Mutating a minibinder against a Lar family protein

The target is a restriction alleviation protein of the Lar family from Enterobacterales, or possibly one domain of it: MNSLTYLEWMKHLPKDDGSYSSCECPACGKKGLSYQYFGFDNGDIGWKVIWCETCKSGVKISRTKILEGASRLIDFQEQERFFETKPELKLIV

The starting design is a minibinder of 68 residues: NPEIEVKVEAEKVDGEILVVIAVYYRGKYFGNFVERVEAEDDEEEFRRLVEELVEEAKEFAREELGLN

The two are predicted to dock like this:
Amino acid sequence: MNSLTYLEWMKHLPKDDGSYSSCECPACGKKGLSYQYFGFDNGDIGWKVIWCETCKSGVKISRTKILEGASRLIDFQEQERFFETKPELKLIV
Amino acid sequence: NPEIEVKVEAEKVDGEILVVIAVYYRGKYFGNFVERVEAEDDEEEFRRLVEELVEEAKEFAREELGLN
Repeated sequence: MNSLTYLEWMKHLPKDDGSYSSCECPACGKKGLSYQYFGFDNGDIGWKVIWCETCKSGVKISRTKILEGASRLIDFQEQERFFETKPELKLIV
Repeated sequence: NPEIEVKVEAEKVDGEILVVIAVYYRGKYFGNFVERVEAEDDEEEFRRLVEELVEEAKEFAREELGLN
């Protein structure tokens, strides 16, 4: 696993969430990043995690606008389950 | 609240500045806030913008942690 900083990881991301699937992973170079929105049960602001399915490297962005129509996980148990199904996920801090 | 601290990093990317604000509560990582801002030639104005972003991140963290 490469020792990228959070900033270095973020530099390689597109500005538009719709482009993540065509984006190369900053750590391993493999194409295709996944993302998941999480909510605070209000408005269109929440948080998200973006990660590479190949090397499991990723980042958490603690405040983001959630795209209209995008699904989000608000319920605490659903959020816990999401992370429990991805124990290999390595969020850079 | 006693101990919300931040670490700030910024780098110019494609004519903008990417500002990353890492937030900690009592030494424990809370999260990162990321902003893309237009490059600002005036260093004092840039400092003021970053200070505003830091305060917004701290306030968001206080609300999420229930520290208001």

The site combines a target helix bearing Tyr6, Leu7, Met10 and Lys11, a strand bearing Lys60 and Ile61, and loops that supply Leu13, Lys15, Phe40, Ser62, Arg63 and Val93. The binder's first two strands meet the target helix, its third strand pairs with the backbone of target Ser62, and its own helix lies against target Phe40 and Arg63.

Nothing here has been assayed, so every structure and effect on binding is a model's prediction. Each mutant of the binder is built on the reference, the best design so far, and its mutations are kept only if it ranks higher.

1. With E16D+E35R+E56M installed, the binder is predicted to be inferior to the starting design. In the reference, binder Glu16 forms a salt bridge with target Lys15, Glu35 forms another with target Arg63, and Glu56 grazes that arginine. The mutant cannot be placed reliably, so its contacts are unknown. Shortening, reversing and removing negative charges near these basic side chains could each contribute.

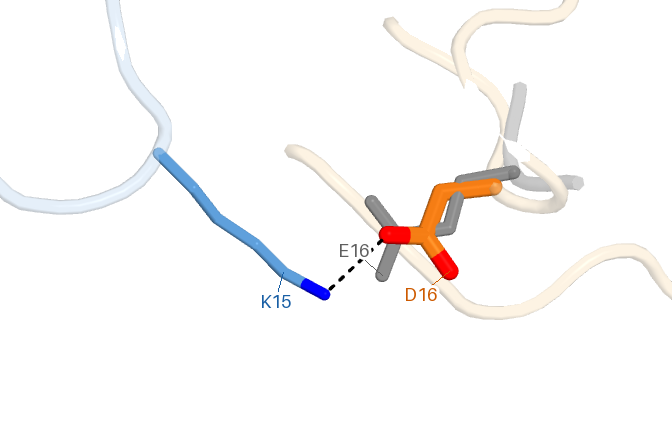
Close-up of E16D with target Lys15, showing the old side chain in gray, the new one in orange and the target in blue. Only one of the repeated predictions is pictured each time, with dashes for its possible hydrogen bonds; the text goes by what most predictions agree on, which may be fewer bonds.

2. Given I4L+Y29H+R36Y, the model expects improved binding, and this mutant becomes the reference. Binder Tyr36 packs against target Lys15 as arginine did, though the hydrogen bond to the backbone of target Leu13 is gone. A neutral ring may suit a lysine neighbor better than another positive charge does. His29 keeps the contact with target Val93, and position 4 has no lasting contact with either side chain. No single mutation can be credited.

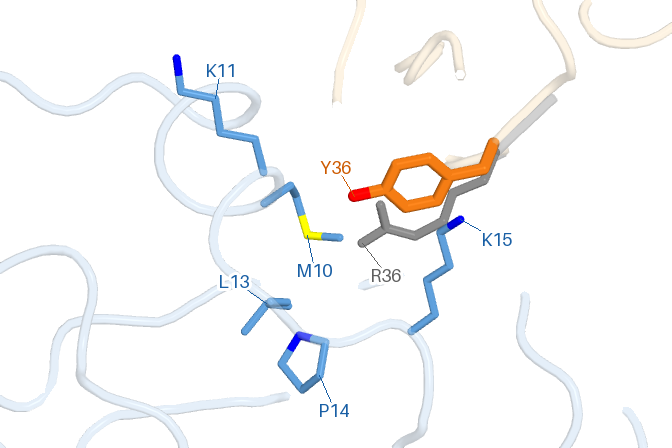
Close-up of R36Y with target Met10, Lys11, Leu13, Pro14 and Lys15.

3. The predicted effect of F30Y+G31N+F60D on binding is a reduction. Binder Asp60 gains a salt bridge to target Arg63 but gives up phenylalanine's packing against that residue and target Phe40. Asn31 adds hydrogen bonds to target Lys60 and Ser62, while Tyr30 loses a faint contact. Binder Val20, Phe33 and Val34 also lose some packing. The new polar bonds apparently do not repay the lost nonpolar contact.

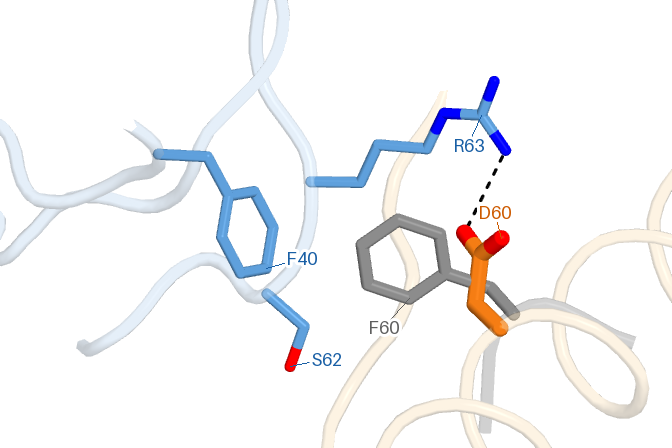
Close-up of F60D with target Phe40, Ser62 and Arg63.

4. With E11R+G31A installed, the model predicts a weaker binder. Binder Glu11 packs against target Leu7 and Lys11 and forms a salt bridge with the lysine. Arg11 keeps the leucine contact but sets a positive charge beside another. Ala31 only brushes target Ser62, as glycine did, so the charge reversal is the likelier cause.

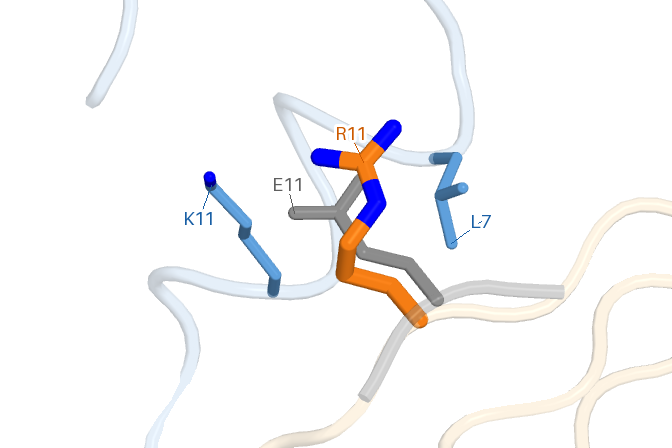
Close-up of E11R with target Leu7 and Lys11.

5. Given E16D+N32D, predicted binding is greatly diminished, and the model finds no trustworthy arrangement for the complex. In the reference, binder Glu16 pairs with target Lys15, while Asn32 rests against target Tyr6 and makes backbone hydrogen bonds with target Ser62. Aspartate has a similar shape to asparagine, but its charge may be costly where the strands meet. The shorter acid at 16 could share the blame.

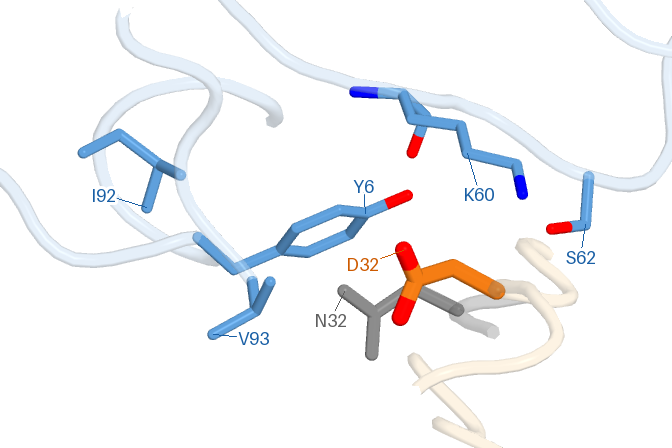
Close-up of N32D with target Tyr6, Lys60, Ser62, Ile92 and Val93.

6. The computed effect of E11D+E35Y+D42S on binding is roughly neutral, so the reference stays. Binder Asp11 keeps the salt bridge to target Lys11 but no longer reaches target Leu7, while binder Val13 gains packing against the lysine, perhaps an even trade. Positions 35 and 42 have no consistent contact before or after, as the starting Glu35 salt bridge does not persist in this reference.

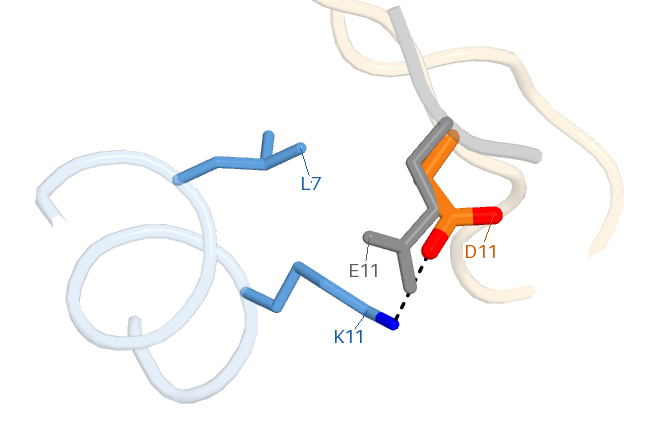
Close-up of E11D with target Leu7 and Lys11.

7. With L4I+E11D+K58M installed, the binder is predicted to be about equivalent. Binder Asp11 again holds target Lys11 and releases target Leu7, and Val13 again meets the lysine. Positions 4 and 58 make no sustained contact either way. The repeated result suggests that the shorter acid is enough to serve this lysine.

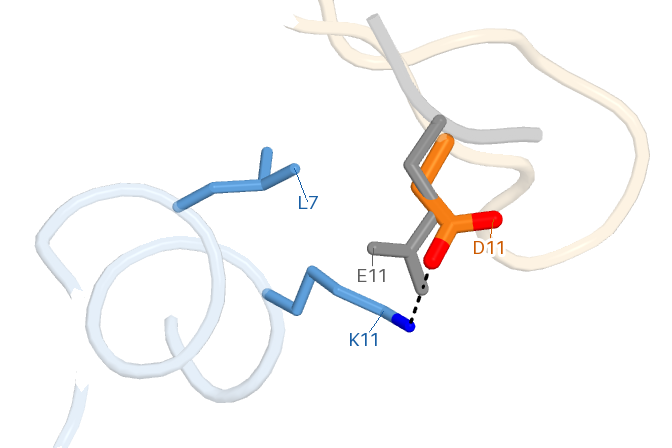
Close-up of E11D with target Leu7 and Lys11.

8. Given H29Y+G31V+F33L, the model expects essentially unaltered binding. Binder Tyr29 meets target Val93 as histidine did. Val31 gains packing against target Ser62, whereas Leu33 loses phenylalanine's contact there and only skims target Arg63. Binder Asn32 trades its packing on target Tyr6 and its backbone pairing with Ser62 for other hydrogen bonds, and Val34 leaves target Met10. Gains and losses seem to cancel.

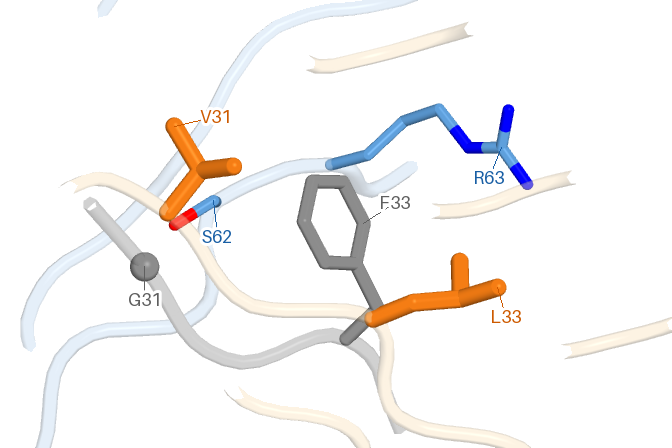
Close-up of F33L and G31V with target Ser62 and Arg63.

9. The effect of F33W+F60M, judged against the reference, is a predicted reduction in binding. Binder Trp33 covers target Ser62 and Arg63 much as phenylalanine did. Met60 still lies against Arg63 but loses target Phe40. A flexible chain may be a poor substitute for a ring beside that aromatic residue, although the bulkier tryptophan could also carry a cost.

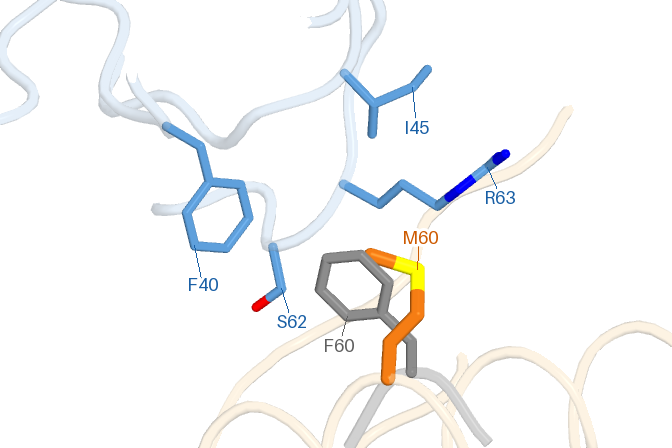
Close-up of F60M with target Phe40, Ile45, Ser62 and Arg63.

10. With Y36F+F60I installed, the model predicts a far inferior binder and cannot settle on a pose. In the reference, binder Tyr36 lies against target Lys15, and Phe60 spans target Phe40 and Arg63. One mutation removes a hydroxyl, and the other replaces a flat ring with a shorter, branched chain. The second is the larger change in shape, but their effects cannot be separated.

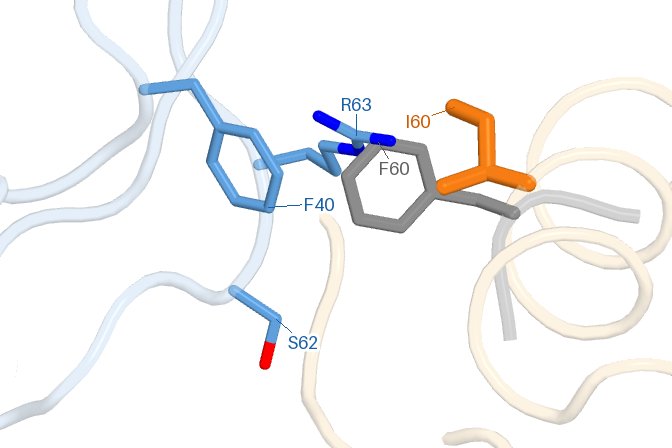
Close-up of F60I with target Phe40, Ser62 and Arg63.

11. Given E11D+E56D, predicted binding is improved, and both mutations enter the reference. Binder Asp11 retains the salt bridge to target Lys11 and drops target Leu7, with Val13 joining in against the lysine. Asp56 comes into light contact with target Arg63, where Glu56 had no steady partner. Since E11D appeared in two neutral mutants, an acid better placed near the arginine may be the difference, though neither mutation is tested alone.

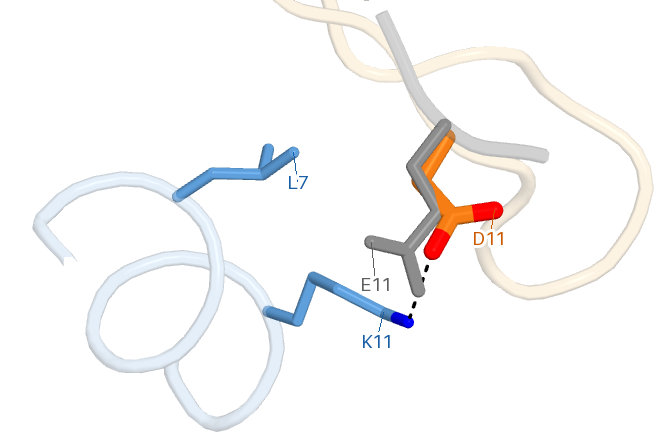
Close-up of E11D with target Leu7 and Lys11.

12. The modelled effect of H29A+G31E on binding is a large reduction. Binder Ala29 still touches target Val93. Glu31, replacing a glycine that hardly met the target, forms a salt bridge with target Lys60 and a hydrogen bond with Ser62. However, binder Glu35 loses the salt bridge to target Arg63 that it makes in the current reference, and Glu64 loses target Phe40. The new local bonds may come at the expense of the wider fit.

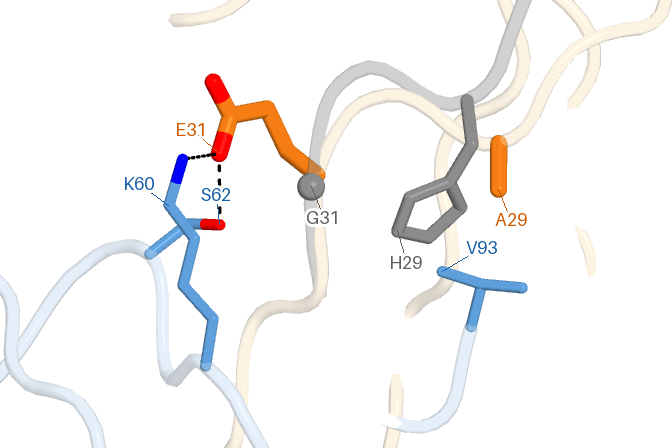
Close-up of G31E and H29A with target Lys60, Ser62 and Val93.

13. With E16S+F30Y installed, the binder is expected to be about equivalent, and the reference stands. Binder Ser16 replaces the salt bridge to target Lys15 with a hydrogen bond, and Tyr30 remains marginal, just grazing target Lys60. A polar partner for Lys15 seems sufficient here, even without a charge.

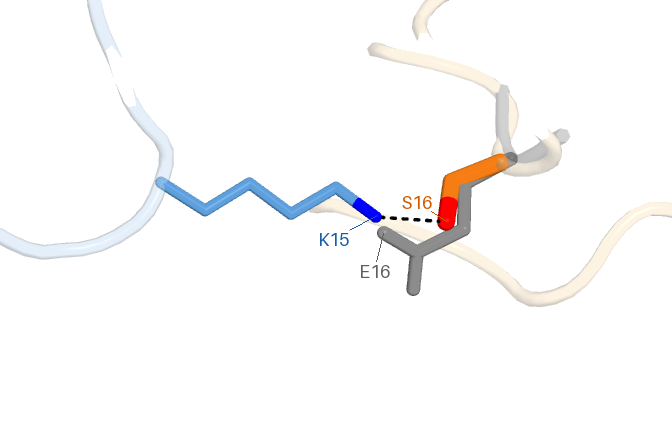
Close-up of E16S with target Lys15.

14. Given A22P+V34A+Y36R, the model expects sharply diminished binding. Binder Val34 nestles against target Tyr6, Met10 and Ile61, a largely nonpolar patch that alanine scarcely reaches. Arg36 recovers its hydrogen bond to the backbone of target Leu13 and stays against Lys15, while binder Glu64 loses target Phe40. Pro22 has no regular target contact, but proline lacks a backbone NH and may disturb the binder's sheet. Any of these mutations could contribute.

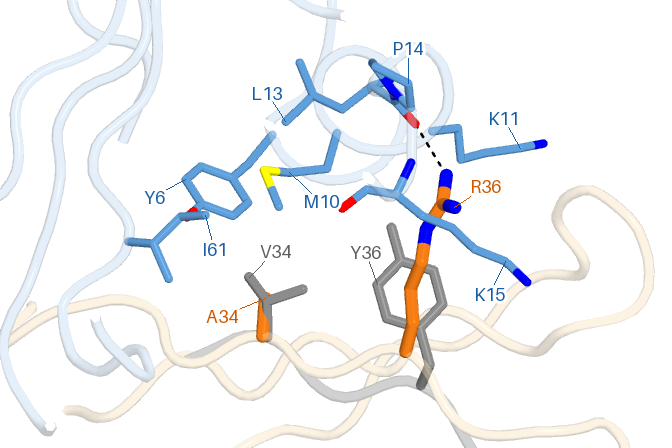
Close-up of Y36R and V34A with target Tyr6, Met10, Lys11, Leu13, Pro14, Lys15 and Ile61.

15. The predicted effect of E16N+F60W on binding is a reduction. Binder Asn16 loses the salt bridge and only brushes target Lys15. Trp60 packs against target Ile45 and Arg63 and hydrogen-bonds to the backbone of Ser62, but both it and binder Glu64 lose target Phe40. Being aromatic may not be enough if the larger ring sits differently.

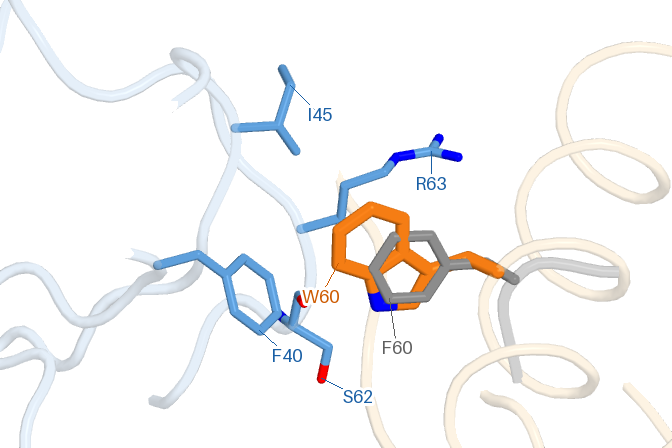
Close-up of F60W with target Phe40, Ile45, Ser62 and Arg63.

16. With D11Y+F33L+F60L installed, the predicted binder is much weaker, and its position on the target is uncertain. The mutations remove the acid paired with target Lys11 and both phenylalanine rings lying against target Arg63. F33L was tolerated in an earlier combination, which casts more suspicion on binder positions 11 and 60, or on losing both rings together.

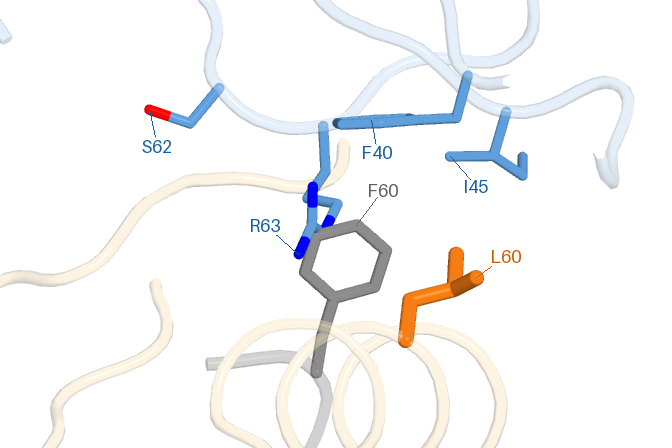
Close-up of F60L with target Phe40, Ile45, Ser62 and Arg63.

17. Given V20L+F60V, computed binding is greatly diminished. Binder Leu20 meets target Tyr6 and Leu7 just as valine did, whereas Val60 keeps target Arg63 but loses Phe40. Binder Val34 also loses target Ile61, Glu35 its salt bridge, and Glu64 its contact with Phe40. A small residue at 60, perhaps with crowding at 20, seems to unsettle the wider interface.

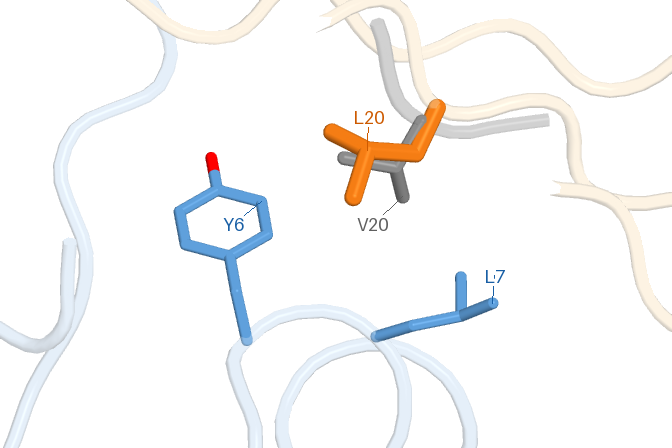
Close-up of V20L with target Tyr6 and Leu7.

18. The modelled effect of F30Q+E64Q on binding is an improvement, making this mutant the reference. Binder Gln30 only skims target Ser62, where phenylalanine skimmed both Ser62 and Lys60. Gln64 packs against target Phe40 as glutamate did. A neutral amide may sit more comfortably by that ring, but the nearly unchanged contacts do not explain the gain.

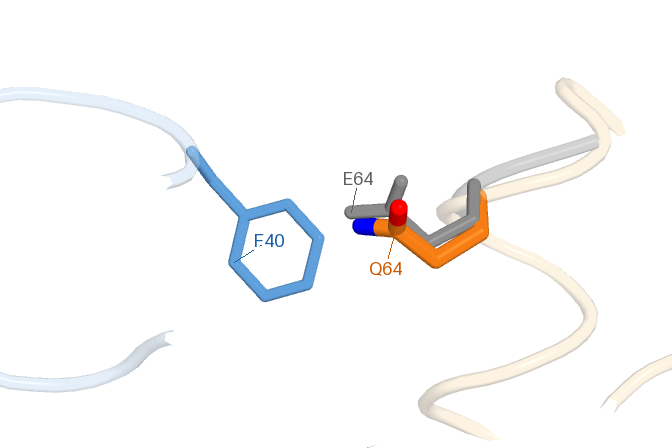
Close-up of E64Q with target Phe40.

19. With A10L+A57S installed, the model predicts a far inferior binder. Binder Leu10 makes no more than alanine's glancing contact with target Leu7, and Ser57 loses a faint contact with target Arg63. Binder Asp11 gains Leu7, while Glu35 loses its salt bridge to Arg63. These shifts hardly account for so large a drop, which might instead reflect strain in the binder's own fold.

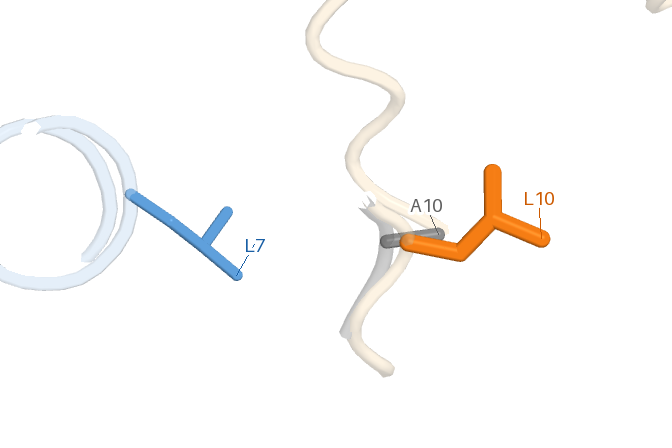
Close-up of A10L with target Leu7.

The best design comes from mutant 18 and carries I4L+E11D+Y29H+F30Q+R36Y+E56D+E64Q. It is predicted to bind far better than the starting design, with a confidently modelled interface.

Its sequence is: NPELEVKVEADKVDGEILVVIAVYYRGKHQGNFVEYVEAEDDEEEFRRLVEELVEDAKEFAREQLGLN

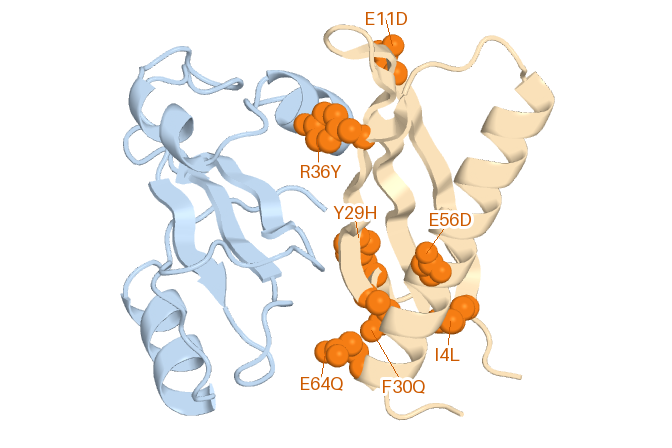
The whole final complex, with the target in pale blue, the binder in pale orange and the side chains that differ from the start as orange spheres.

The predictions favor a nonpolar center in which binder Leu18, Val20 and Val34 cover target Tyr6, Leu7, Met10 and Ile61, with Asn32 pairing its backbone with target Ser62 and Phe33 lying against Ser62 and Arg63. They favor phenylalanine at binder position 60, which in the final model meets target Phe40, Ile45 and Arg63. Every mutant replacing it ranks lower, although each also carries other mutations.

Around this center, the model prefers acidic or neutral partners for the target's basic residues: Asp11 for Lys11, Tyr36 and either Glu16 or Ser16 for Lys15, and Glu35 and Asp56 near Arg63. At the edges, the best design places His29 against target Val93 and Gln64 against target Phe40, with Gln30 largely clear of the target.

The predictions argue against positive charge facing target Lys11 or Arg63, an acid at binder position 32, shrinking Val34, proline in the sheet, and changing binder Ala10 and Ala57 together. They also caution against valuing new polar bonds for their own sake, since mutants that add them at binder positions 31 or 60 lose contact with target Phe40 and rank lower.